# Fitting an antibody to a charged loop on a DUF5666 protein

How do you grip a surface that is already comfortable in water? Our target is a DUF5666 domain-containing protein, and the site is mostly loops, with arginines and glutamates set among prolines and glycines. A binder that covers such polar groups has to make up for the water they lose.

Here is the target sequence: MNLSRRILPVMLLLPAAAMAQQPARRGPNGGPVVTADGHPIELVLSGTTLTLFVSEENGRPMSSARANGRVTVQAAGQTATVTLAPAEPNRLVGTLAAPLAPGARVVFTGTLSDGHRVTARYVVE

And here is the starting antibody Fv: VH: DVQLQESGPGLVKPSQSLSLTCTVTGYSITSAYALNWIRQFPGNKLEWMGYIANSGNTYYNPSLKSRISITRDTSKNQFFLQLNSVTTEDTATYYCAINNWDTDYWGQGTLVTVSA VL: DIVLTQSPTIMSVSPGEKVTLTCSASSSISSINLYWYQQKPGSSPKVWIYSTSNLASGVPARFSGSGSGTSYSLTISSMEAEDAASYFCLQSKGNPETFGGGTKLELK

Backbone model:
Amino acid sequence: MNLSRRILPVMLLLPAAAMAQQPARRGPNGGPVVTADGHPIELVLSGTTLTLFVSEENGRPMSSARANGRVTVQAAGQTATVTLAPAEPNRLVGTLAAPLAPGARVVFTGTLSDGHRVTARYVVE
Amino acid sequence: DVQLQESGPGLVKPSQSLSLTCTVTGYSITSAYALNWIRQFPGNKLEWMGYIANSGNTYYNPSLKSRISITRDTSKNQFFLQLNSVTTEDTATYYCAINNWDTDYWGQGTLVTVSA
Amino acid sequence: DIVLTQSPTIMSVSPGEKVTLTCSASSSISSINLYWYQQKPGSSPKVWIYSTSNLASGVPARFSGSGSGTSYSLTISSMEAEDAASYFCLQSKGNPETFGGGTKLELK
């Protein structure tokens, strides 16, 4: 057995964006919050409606007027992409084909109103 | 219960540095979005001085120029204000505050008098 | 800096009367960025209304907020003794964030 061929234990030095996740925190709308490039972003699922609430780095609501993006959802081995539309004052909203079950993965990629491109990853609870 | 308590000297001489500590109990400062310092002058005018974000980045009121420094010690659950080269115009009640969405937590304030 | 102007500096109001406090900005701000704080003597300020019209937790329903652009207001539908306090607006659009000069609301 050749020990020199062992895969090193993965000490994932995740990109700064991935390490910005704050899994124990919930937002004022009851959903999980992920901090992406310093911006807290709360995911709320209600039936087939997916809502992201965007915030400034200091936690104050951030205008979504010039924001855009999409989510990629992965559930039960299937993947779908949903384009998000801005909704006042600080939301990005999309419609899913079906409600998401616990364990589904949601990945937001988009541009916030300040021009920052961000990625936020969630696991539905 | 969340409590913030400002501490430091109540009297500072002109040209010296003002140093304050905010001690936080009942809330982990690593959960905060922003750890702020605000001051209130005689006559009740409020001034936002700056904050240190969850990331460790600092944001300061340009009127304080490079005189201000805000730092934190997450192991002690404390954050700090240093204001250099003070004058009598820096006499104020100093508050520490934490932003958490639609809720703020504020200390009771500490009066700092700058006088010869 | 965005300057917020509150007038009058002091307002005396009888119990049960409607109160309107105003906040004017030197340049246009988004309604998402306008806040109101209440401060009683000997206490720190408390956020009272956030993003123009949203009541902070525990704020009585007699309070409301409105406005857009450069003109914002806080309204109390019927003055209560416990509402006597100083009220400050704050804007969070610019750097720095700035407070208005405040209006001291007194019970007549």

The prefixes H: and L: mark the binder's heavy and light chains, and residues without a prefix belong to the target. Numbering is sequential along each chain. All the structures and binding effects we discuss are computed, and none has been measured.

## 1. L:S92Q

We begin in CDR-L3, where L:S92 rests against R60, and replace the serine with glutamine. Predicted affinity decreases, so we keep the starting design.

The glutamine hydrogen bonds to R60, as does L:Y37, but the salt bridge from L:E97 to that arginine disappears. In this arrangement, the neutral partners may not repay the loss of a charged one.

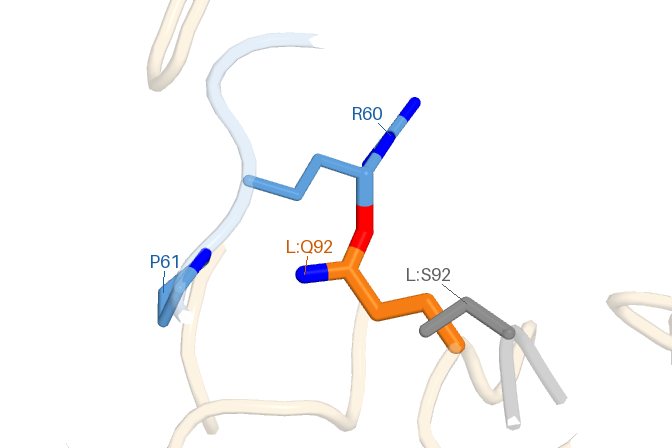
L:S92Q beside R60 and P61, with the old side chain in gray, the new one in orange and target residues in blue. Only one of the repeated predictions is pictured each time, with dashes for its possible hydrogen bonds; a bond that most other predictions lack is treated as absent in the text.

## 2. L:N33Y + L:Y35M

Now take two replacements in CDR-L1, where L:N33 only grazes P61 and L:Y35 lies against R60. The pair is predicted to be helpful, and this becomes the best design so far.

The new tyrosine contacts E56, M62 and S63, hydrogen bonding to E56 and the S63 backbone. Methionine maintains the contact with R60, which gains a salt bridge to H:D104, while H:A53 and H:S55 let go of E57. The tyrosine's reach is a plausible source of the gain, though this design cannot separate the two replacements.

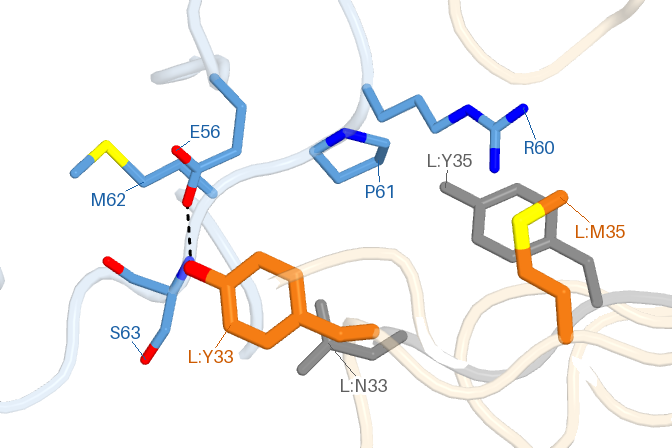
L:N33Y + L:Y35M with E56, R60, P61, M62 and S63.

## 3. H:Y33G + H:N99T

On the heavy chain, H:Y33 in CDR-H1 spreads across R25, P40, N58 and G59, while H:N99 in CDR-H3 just brushes N58 and R60. With glycine and threonine in their places, predicted affinity is about unchanged, and neither is carried forward.

Glycine makes no lasting contact, but threonine bonds to the N58 backbone and leans on R60. Elsewhere, H:S55 and the H:N100 backbone gain hydrogen bonds, and L:E97 loses its salt bridge. Gains and losses may simply cancel, so we cannot call the tyrosine dispensable.

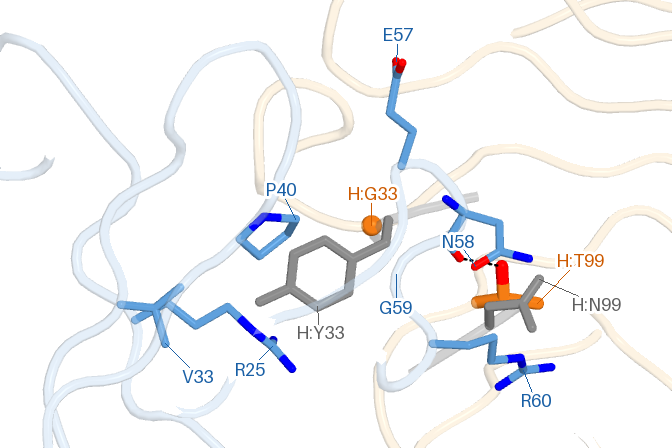
H:Y33G + H:N99T with target residues including R25, P40, N58, G59 and R60.

## 4. H:Y51P

In CDR-H2, H:Y51 sits against N58. What happens with proline here? By the model, the design is far less likely to bind, and we keep the tyrosine.

No reliable bound arrangement emerges, so we have no new contacts to inspect. Proline removes both the aromatic ring and a backbone hydrogen bond donor, and it might also distort the local fold.

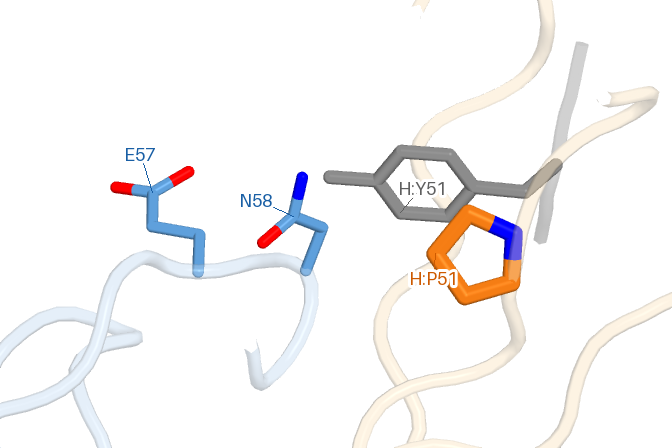
H:Y51P near E57 and N58.

## 5. L:Y33V

Back in CDR-L1, valine replaces the tyrosine that reaches E56, M62 and S63. The replacement is predicted to be harmful and is dropped.

Valine has no stable contact with the target, probably because it is short and lacks a hydroxyl. Since only this position changes, we now have better evidence that L:Y33 itself contributes.

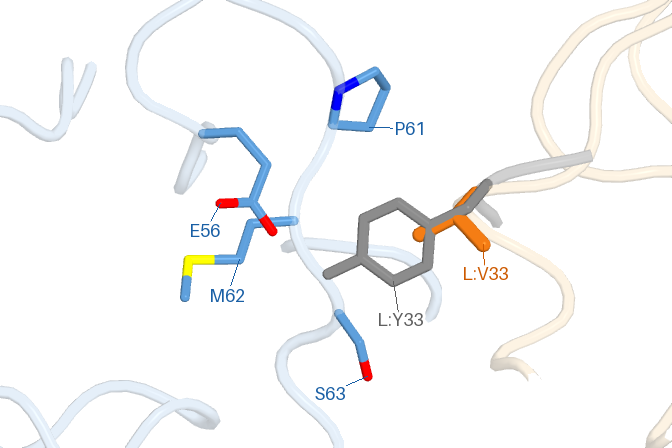
L:Y33V with E56, P61, M62 and S63.

## 6. H:D102Y

H:D102, in CDR-H3, has no consistent partner on the target. When it becomes tyrosine, predicted affinity increases, and we carry the replacement forward.

The ring settles against P28 and P61. Elsewhere, H:A53 and H:S55 recover their contacts with E57, and H:W101 meets P40. Aromatic faces pair well with proline rings, so the likely benefit is covering nonpolar surface that the aspartate leaves unused.

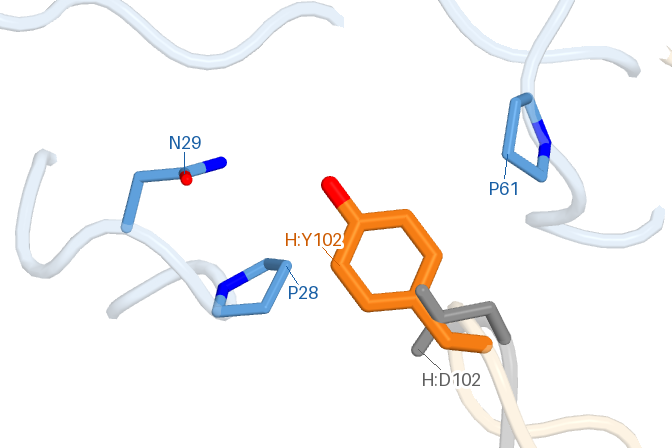
H:D102Y with P28, N29 and P61.

## 7. H:Y51G + H:D104G

Here glycine replaces both H:Y51, which touches N58, and H:D104, which forms a salt bridge with R60. Predicted affinity decreases sharply, and the best design so far stands.

The model cannot place this binder with confidence. Lost packing, a lost charge pair and a looser backbone could all contribute, and we cannot divide the blame between the positions.

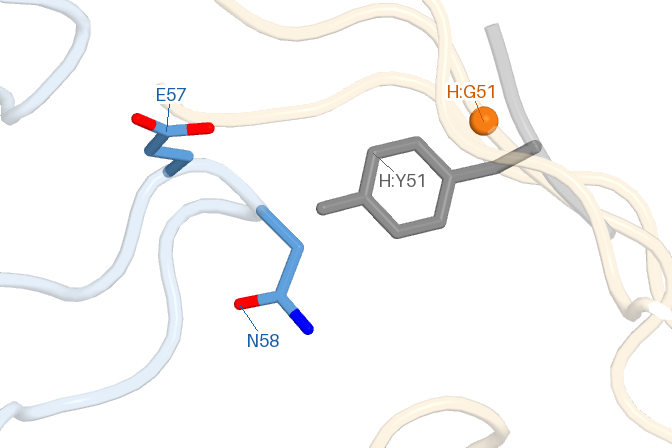
H:Y51G near E57 and N58.

## 8. H:S31E + H:Y102D

H:S31 in CDR-H1, whose backbone hydrogen bonds to R25, becomes glutamate. At the same time, H:Y102, lying against P28 and P61, returns to aspartate. The model finds this design less likely to bind, so we discard both replacements.

The glutamate forms a salt bridge with R25, while the aspartate again has no stable partner. Given design 6, losing the ring is the likely cost. The effect of the glutamate alone remains unknown.

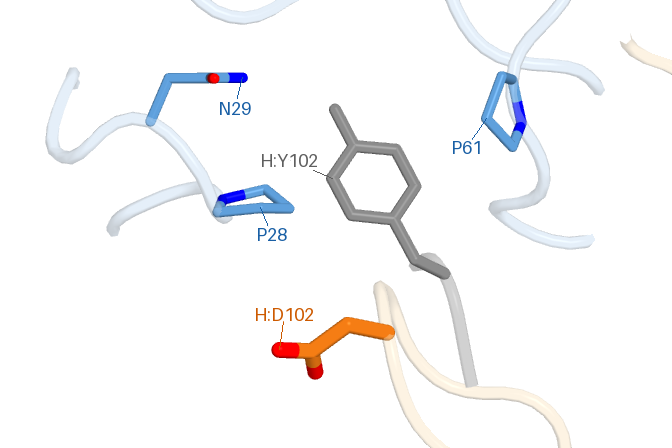
H:Y102D with P28, N29 and P61.

## 9. L:L90V

L:L90 in CDR-L3 makes only glancing contact with R60. Shortening it to valine is predicted to be harmful, and leucine stays.

Valine loses that contact, and the heavy chain's contacts shift too. H:W101 gains F53, G59 and P61, but H:Y33 leaves N58, and H:A53 and H:S55 leave E57. Perhaps the leucine matters indirectly, by supporting how the two chains sit around the target loop.

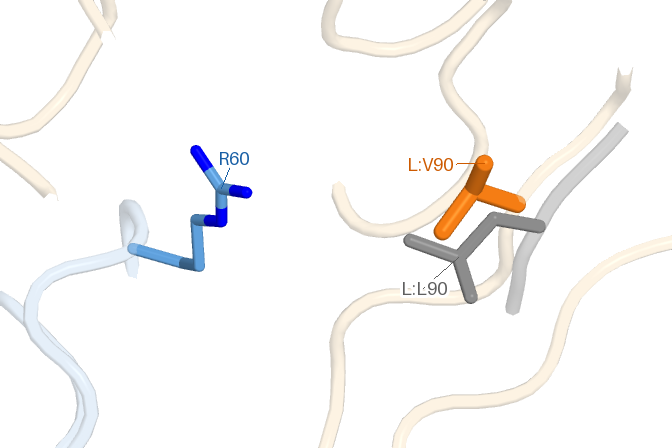
L:L90V beside R60.

## 10. L:I32F + L:Y33W

Next, two neighbours in CDR-L1 grow into phenylalanine and tryptophan. Beforehand, L:I32 touches P61, M62, S63, P89 and N90, and L:Y33 hydrogen bonds to E56 and the S63 backbone. We see a large decrease in predicted affinity and keep neither.

Phenylalanine retains P61, P89 and N90 but loses M62 and S63. Tryptophan gives up the tyrosine's hydrogen bonds and bonds to the P61 backbone instead. Despite new heavy-chain bonds to E57 and R60, the larger rings together seem to fit this corner poorly, though either could be chiefly responsible.

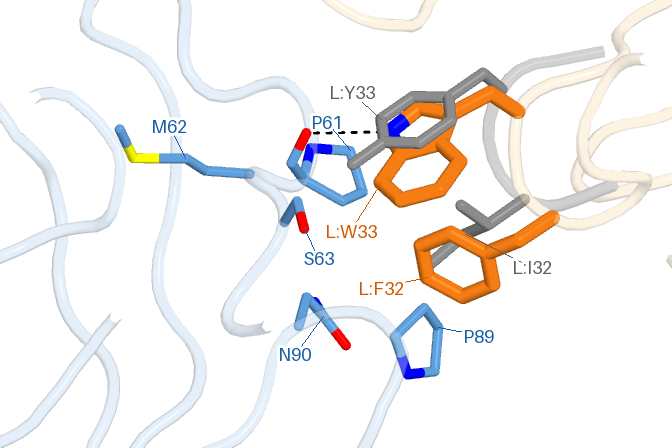
L:I32F + L:Y33W with P61, M62, S63, P89 and N90, the old binder overlaid on the new pose.

## 11. H:Y51N

We return to H:Y51 and its contact with N58, this time with asparagine as the replacement. By the model, binding is less likely, so the tyrosine remains.

The asparagine makes no sustained contact with the target. Taken with the proline and glycine designs, this suggests that the position needs a large side chain to reach N58.

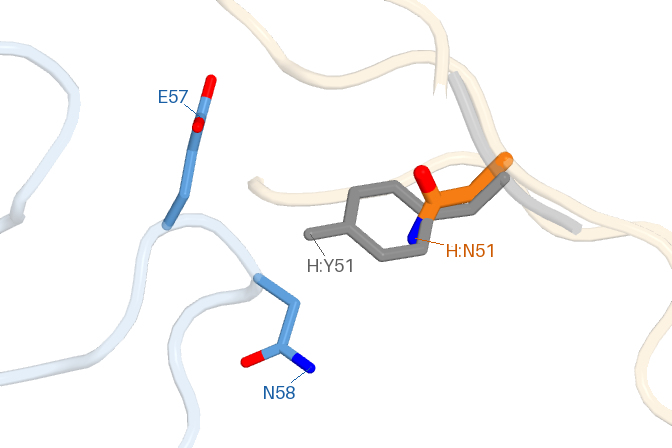
H:Y51N near E57 and N58.

## 12. H:Y59A

Also in CDR-H2, H:Y59 lies along E57 and hydrogen bonds to it. Cut it back to alanine and predicted affinity decreases, leaving the best design so far unchanged.

Alanine no longer engages the target, and H:W101 loses P40. E57 finds new hydrogen bonds with H:Y51 and H:N57, but these apparently cannot stand in for a residue that supplies both a hydroxyl and a broad packing surface.

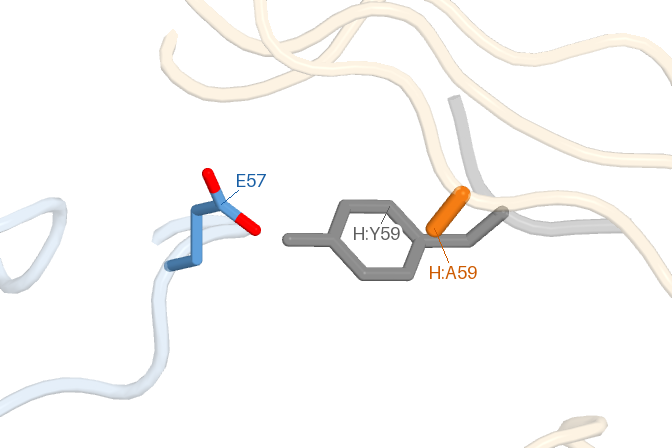
H:Y59A beside E57.

## 13. H:S31N

Now H:S31, with its backbone hydrogen bond to R25, becomes asparagine. This replacement is predicted to be helpful and joins the best design so far.

The bond to R25 stays as it is. The new contacts appear in CDR-H3, where H:N99 bonds to the N58 backbone and touches R60, and the H:T103 backbone bonds to R60. A subtle change in seating is possible, but the local contacts do not explain the gain.

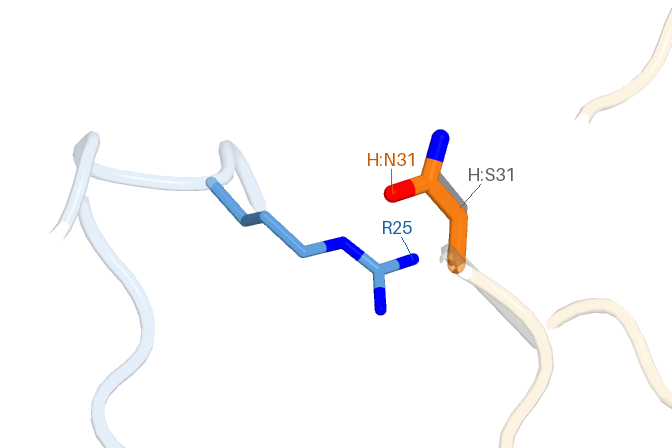
H:S31N beside R25.

## 14. L:I32T

L:I32 nestles among P61, M62, S63, P89 and N90, and here it becomes threonine. The design is more likely to bind, by the model, and we keep it.

Threonine loses N90, holds the other contacts and adds a hydrogen bond to the P89 backbone. L:S51 also reaches P89, and H:W101 meets G59. Threonine branches as isoleucine does, so it probably preserves the fit while satisfying a polar backbone group.

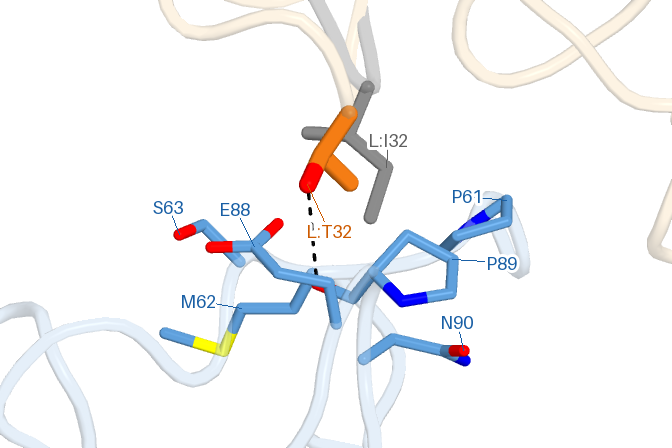
L:I32T with P61, M62, S63, E88, P89 and N90.

## What this target wants from a binder

Design 14 is the best overall, with predicted affinity far above that of the start. It carries H:S31N + H:D102Y + L:I32T + L:N33Y + L:Y35M.

Here is its sequence: VH: DVQLQESGPGLVKPSQSLSLTCTVTGYSITNAYALNWIRQFPGNKLEWMGYIANSGNTYYNPSLKSRISITRDTSKNQFFLQLNSVTTEDTATYYCAINNWYTDYWGQGTLVTVSA VL: DIVLTQSPTIMSVSPGEKVTLTCSASSSISSTYLMWYQQKPGSSPKVWIYSTSNLASGVPARFSGSGSGTSYSLTISSMEAEDAASYFCLQSKGNPETFGGGTKLELK

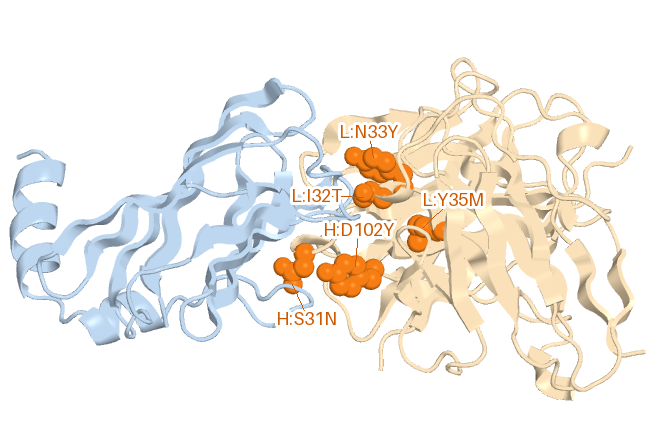
The whole final complex, with the target in pale blue, the binder in pale orange and side chains that differ from the start as orange spheres.

The predictions favor a binder that surrounds the stretch from E56 to S63 with both packing and polar partners. Tyrosines do much of this work: L:Y33 at E56 and S63, H:Y59 at E57, H:Y51 at N58, and H:Y102 against P28 and P61. At L:32, they favor a compact, branched side chain that can hydrogen bond to the P89 backbone.

In the final model, R60 is held by the acidic H:D104, the side chains of L:M35 and L:Y37, and the CDR-H3 backbone. H:W101 covers the patch around P28, V33 and P40, while H:Y27, H:N31 and H:Y33 engage R25. Of these, only the asparagine at H:31 is supported by a single replacement.

The predictions argue against shrinking the tyrosines at L:33, H:51, H:59 and H:102, enlarging L:32 and L:33 together, or putting valine at L:90 or glutamine at L:92 near R60. They also favor judging the interface as a whole, because a design can gain a hydrogen bond or salt bridge and still lose more elsewhere.